The target is the CMP/dCMP-type deaminase domain of the riboflavin biosynthesis protein RibD from Aquifex aeolicus.

Target sequence: EIDKNYMKLALSLAKKRKGYTHPNPTVGAVVVKEGKIVGLGYHEKAGKPHAEVMALGQAGEKAKGATLYVTLEPCTHFGRTPPCTDAIIRSGIKRVVVATLDPNPLMSGKGVEKLRNAGIEVD

Starting minibinder: MIELRMKRLSRRVIRKIKGNRSKAFINREHNFLMVVFHETIMGTEDKRLRRRLKRLKRRTAREIDRLQ

Co-folded model of the target and the binder:
């Protein structure tokens, strides 16, 4: 129930960008600690920081022990940017709630598995 | 002017919290304000203004934390 409300916010962040001709972001992220939003993020396009990284950067030390809500499974390998799973692990996040697994069948579930192997609760 | 509008909103939220220190109310007002800040910052093209808004957001969040 509470997870649904924060996930709705993350989805909203992924969908909304007005005032420019840019496409809407496809990934949104919210970091919550003790009932407070401490980070908000979205991914605008390739090459830009991922939503998770933006949200974790805003949260800073408050990410430790927090819950991360993210609309798409965090990535596990280097592309144009470092893997989001590494950033999540380093931040001290306790729990991650994922709305959608990576649709790429070669990658699907890999992010969730990596986070769980690092001791993070994933729902 | 967007910065002044955000300053006024932040002051209003702080006053409300000072009048009702329950954890649930503080969290609700904090979360509302953080979302409004986020959307305002994302809609601001001017780098200097965006930095000022981010600074105001951080200062306000710290002030709210001190009221708990």
């Amino acid at each position: 129930e509470i997870d649904k409300n924060y996930m709705k916010l993350a989805l909203s962040l992924a969908k909304k960008r007005k005032g420019y001709t840019h496409p809407n972001p496809t990934v949104g992220a919210v970091v919550v600690k003790e009932g407070k939003i401490v980070g908000l993020g979205y991914h605008e396009k390739a090459g830009k920081p991922h939503a998770e990284v933006m949200a974790l950067g805003q949260a800073g030390e408050k990410a430790k022990g927090a819950t991360l809500y993210v609309t798409l499974e965090p990535c596990t390998h280097f592309g144009r940017t470092p893997p989001c799973t590494d950033a999540i692990i380093r931040s001290g996040i306790k729990r991650v709630v994922v709305a959608t697994l990576d649709p790429n069948p070669l990658m699907s579930g890999k992010g969730v598995e990596k986070l769980r192997n690092a001791g993070i609760e994933v729902d | 002017m967007i910065e002044l509008r955000m300053k006024r909103l932040s002051r209003r939220v702080i006053r409300k919290i000072k009048g009702n220190r329950s954890k649930a109310f503080i969290n609700r007002e904090h979360n509302f304000l953080m979302v409004v800040f986020h959307e305002t910052i994302m809609g601001t093209e001017d780098k200097r203004l965006r930095r000022r808004l981010k600074r105001l957001k951080r200062r306000t969040a710290r002030e709210i934390d001190r009221l708990q």

Every structure and binding outcome here is computed, and none has been measured.

## Three sites on helix 2

What does E29→Q + V36→Q + H38→F do to the starting binder?

This variant is predicted to bind more tightly and becomes the working design. Where H38 rests against target L40, F38 reaches target L13, L40, G41 and Y42. Binder positions 29 and 36 make no lasting contact before or after, so a nonpolar ring on this largely hydrophobic patch is the likeliest explanation, although the edit is not tested alone.

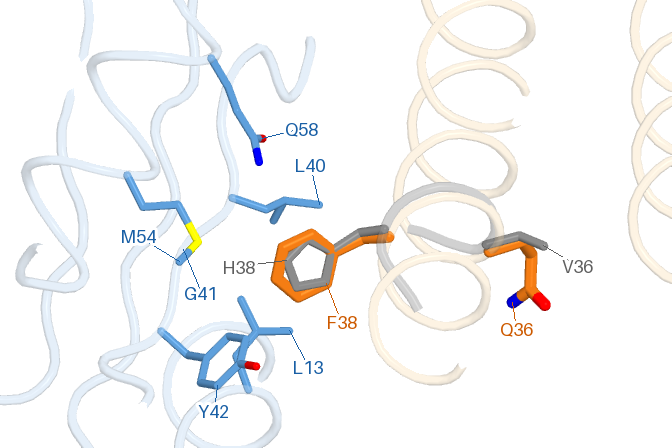
H38→F and V36→Q, with old side chains in gray, new ones in orange, and target residues including L13, L40 and Y42 in blue. Throughout, dashed lines are the polar contacts of just the one model drawn; the text counts only contacts that most of the models share.

## Lysine and valine

How does N27→K + F38→V compare with the working design?

The calculation disfavors it, and both edits are dropped. The variant cannot be placed reliably, so its contacts are unknown. Lysine may disrupt N27's hydrogen bond to the backbone of target E34, and valine is probably too small to cover the patch under F38.

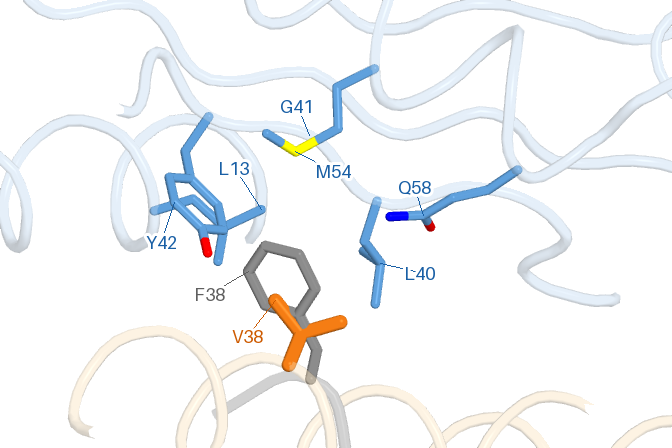
F38→V beside target L13, L40, G41 and Y42.

## Positions 19, 24 and 39

What comes of G19→K + A24→R + E39→D?

Predicted binding is about the same, and the working design stands. D39, though shorter, preserves E39's salt bridge to target K16. Binder positions 19 and 24 still do not engage the target.

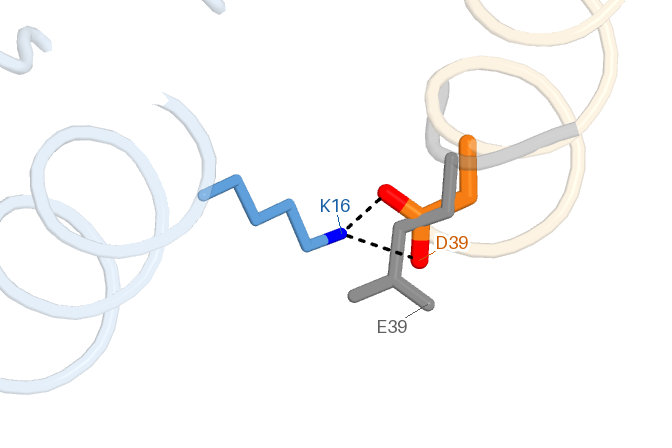
E39→D beside target K16.

## Aspartate and isoleucine

How does helix 2 take H30→D + V35→I?

Binding is predicted to be weaker, so neither edit stays. H30 lies against target K36 and hydrogen-bonds to the backbone of target I37, whereas D30 only grazes that lysine. I35 keeps valine's contact with target L9 and adds target I37. That extra packing apparently cannot offset the losses, which include binder D65's salt bridge to target K62.

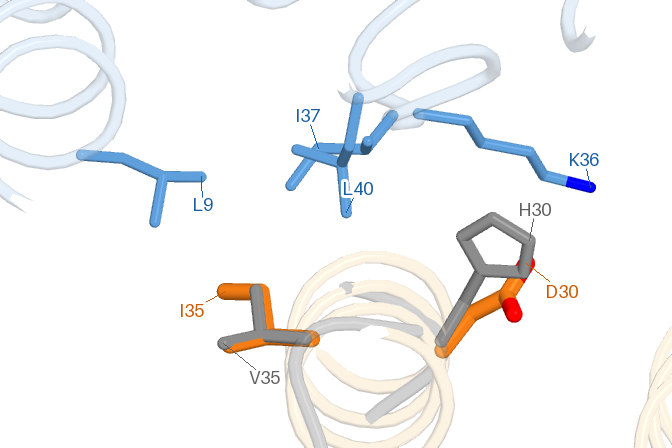
H30→D and V35→I with target L9, K36, I37 and L40.

## Exchanging acids

Does E39→D + D65→E change the prediction?

It makes little difference, and the edits are not kept. D39 again pairs with target K16. On helix 3, D65 bridges to target K36 and K62, while E65 holds only the latter. A new hydrogen bond from binder N27 to target K36 may compensate.

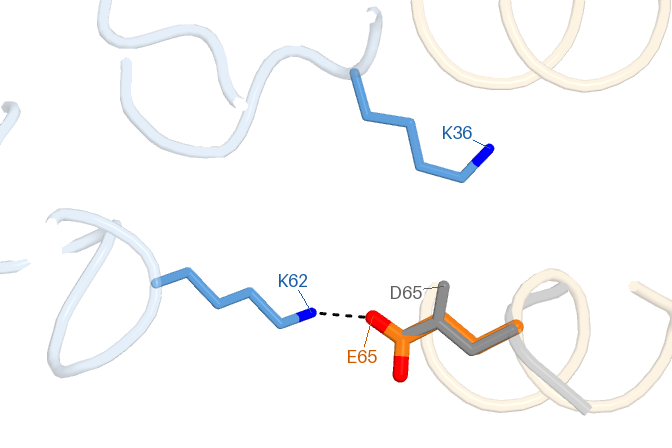
D65→E with target K36 and K62.

## A pair of glutamines

What happens with N31→Q + D65→Q?

The variant is strongly disfavored by the calculation and is set aside. No trustworthy bound arrangement emerges. In the working design, N31 hydrogen-bonds to the backbone of target G35 and I37, a geometry that a longer amide may not fit. Q65 also lacks the charge behind D65's salt bridges, so either edit could be responsible.

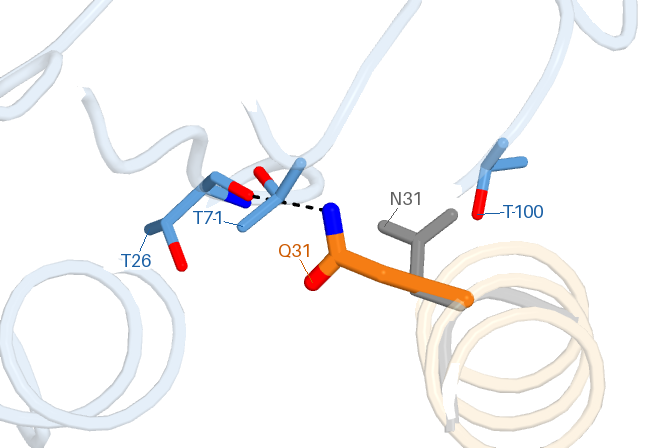
N31→Q, with the old binder laid onto the new pose, near target T26, T71 and T100.

## Valines on helices 1 and 3

What is the effect of I2→V + A61→V?

The calculation favors it, and both edits join the working design. Neither position has a steady contact with the target before or after, so the contacts do not explain the gain.

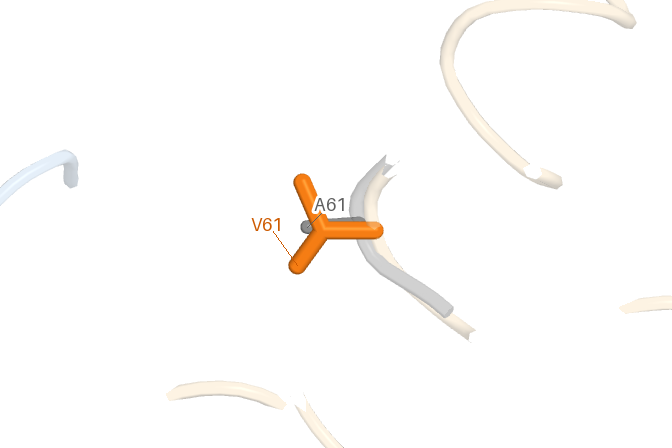
A61→V, with no target residue close enough to draw.

## Aspartate and methionine

How does H30→D + V35→M fare?

It is predicted to bind much more weakly and is not carried forward. Its placement is too uncertain to show new contacts. Aspartate may again forfeit H30's bond to the target backbone, while the longer methionine may fit poorly where V35 meets target L9.

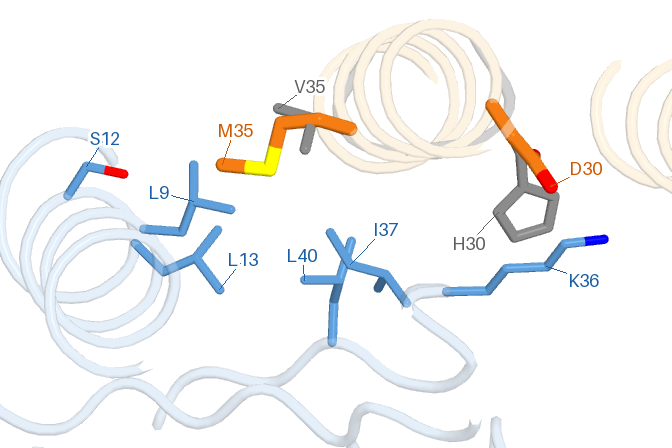
H30→D and V35→M with target L9, L13, K36 and I37.

## Positions 11, 31 and 43

Where does R11→D + N31→D + G43→A lead?

It leads to weaker predicted binding, leaving the working design unchanged. D31 retains N31's hydrogen bonds to target Y6 and the I37 backbone but loses the one to target G35, plausibly because aspartate has no amide hydrogen to donate. Binder H30 and Q68 lose hydrogen bonds too. A43 newly touches target K18, and binder position 11 stays out of the interface.

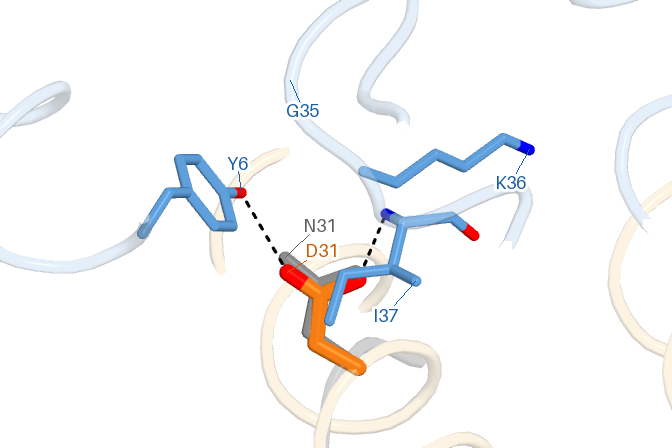
N31→D with target Y6, G35, K36 and I37.

## Tyrosine and valine

What does the calculation make of H30→Y + F38→V?

It strongly disfavors the pair, which is discarded. Y30 still leans on target K36 but lacks histidine's bond to the target I37 backbone. V38 touches only target L40, giving up L13, G41, Y42 and M54, all of which F38 reaches in the working design. Both losses probably matter.

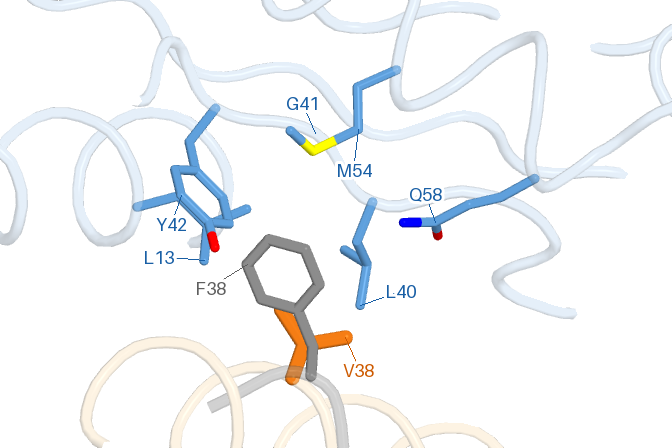
F38→V with target L13, L40, Y42 and M54.

## Positions 30, 34 and 64

What about H30→Y + M34→L + I64→F?

Much weaker binding is predicted, and none of the edits is adopted. Y30 again misses the backbone hydrogen bond. L34 settles against target I37, which M34 only brushes, while F64 loses I64's faint contact with target K36. Binder N31 and D65 also let go of that lysine, suggesting that added hydrophobic bulk does not make up for disturbing this polar region.

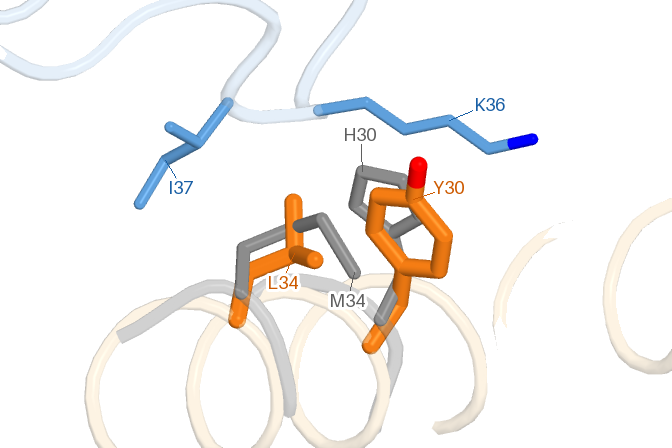
H30→Y and M34→L beside target K36 and I37.

## Helix 2 and the adjoining loop

How does the binder respond to M42→E + E45→K?

It is predicted to bind more tightly, and the working design takes both edits. E42 packs against target Y42 as methionine does and adds a hydrogen bond to it, as suits a carboxylate beside a tyrosine. Loop position 45 has no stable contact either way. The new bond is a plausible but untested cause of the gain, which comes even though binder D65 loses its salt bridge to target K36.

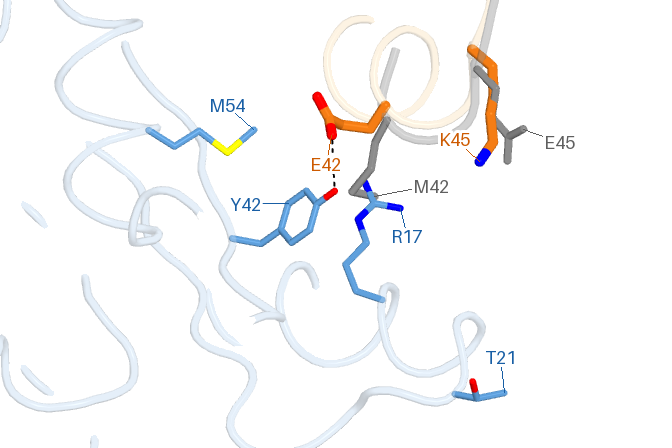
M42→E and E45→K with target R17, T21, Y42 and M54.

## Redistributing charge

What follows from H30→R + K57→Q + Q68→D?

The variant is disfavored by the calculation and goes no further. R30 keeps histidine's contacts, including the backbone bond, but brings a positive charge close to target K62, which loses its salt bridge to binder D65. Q57 drops a marginal contact with target Q58, and D68 turns a hydrogen bond to target K36 into a salt bridge. Repulsion, also possible between binder K23 and target K36, may outweigh the new pairing.

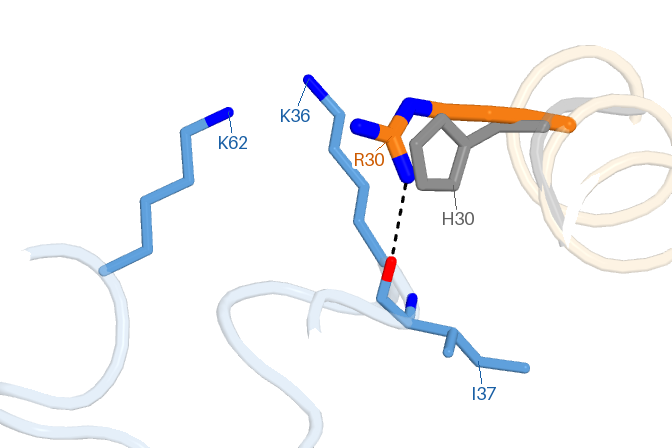
H30→R with target K36, I37 and K62.

## Positions 23, 27 and 57

How does K23→H + N27→E + K57→Y turn out?

Predicted binding is far weaker, so the working design stays. The model finds no dependable placement. K23 and K57 only skim the target, whereas N27 hydrogen-bonds to target K36 and the E34 backbone. Replacing its amide with a longer, charged side chain is therefore the main suspect.

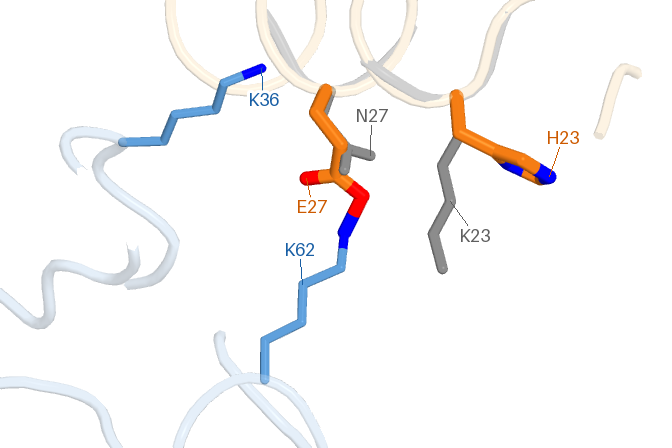
N27→E and K23→H, with the old binder laid onto the new pose, near target K36 and K62.

## What the target wants

The best design carries I2→V + E29→Q + V36→Q + H38→F + M42→E + E45→K + A61→V. It is predicted to bind much more tightly than the start, with moderate confidence in the modelled interface.

Final sequence: MVELRMKRLSRRVIRKIKGNRSKAFINRQHNFLMVQFFETIEGTKDKRLRRRLKRLKRRTVREIDRLQ

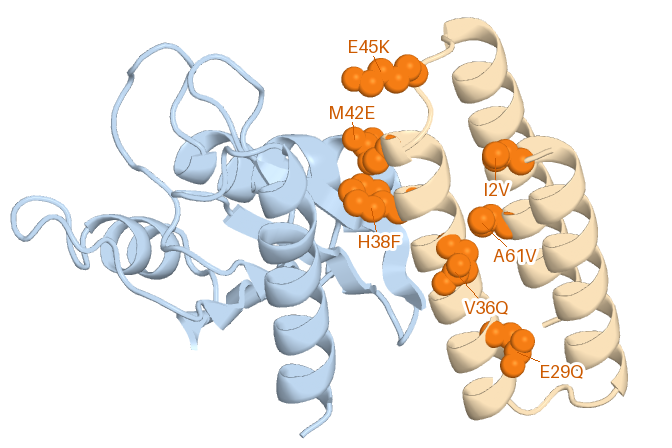
The final complex, with the target in pale blue, the binder in pale orange and side chains that differ from the start as orange spheres.

The predictions favor an interface carried by binder helix 2, although grouped edits make each position's preference an inference. At one end, N27, H30 and N31 supply hydrogen bonds to the target backbone between E34 and I37. In the middle, nonpolar M34 and V35 meet target I37 and L9, and an aromatic F38 covers the patch around target L13 and L40. Further along, either acid at binder position 39 pairs with target K16, and E42 hydrogen-bonds to target Y42. Beyond this helix, an acid at position 65 pairs with target K62, and Q68 bonds to target K36.

The calculations argue against shrinking binder position 38 to valine, lengthening or charging the asparagines at 27 and 31, and replacing H30, whether with a residue that loses its backbone bond or with one that puts positive charge beside target K62.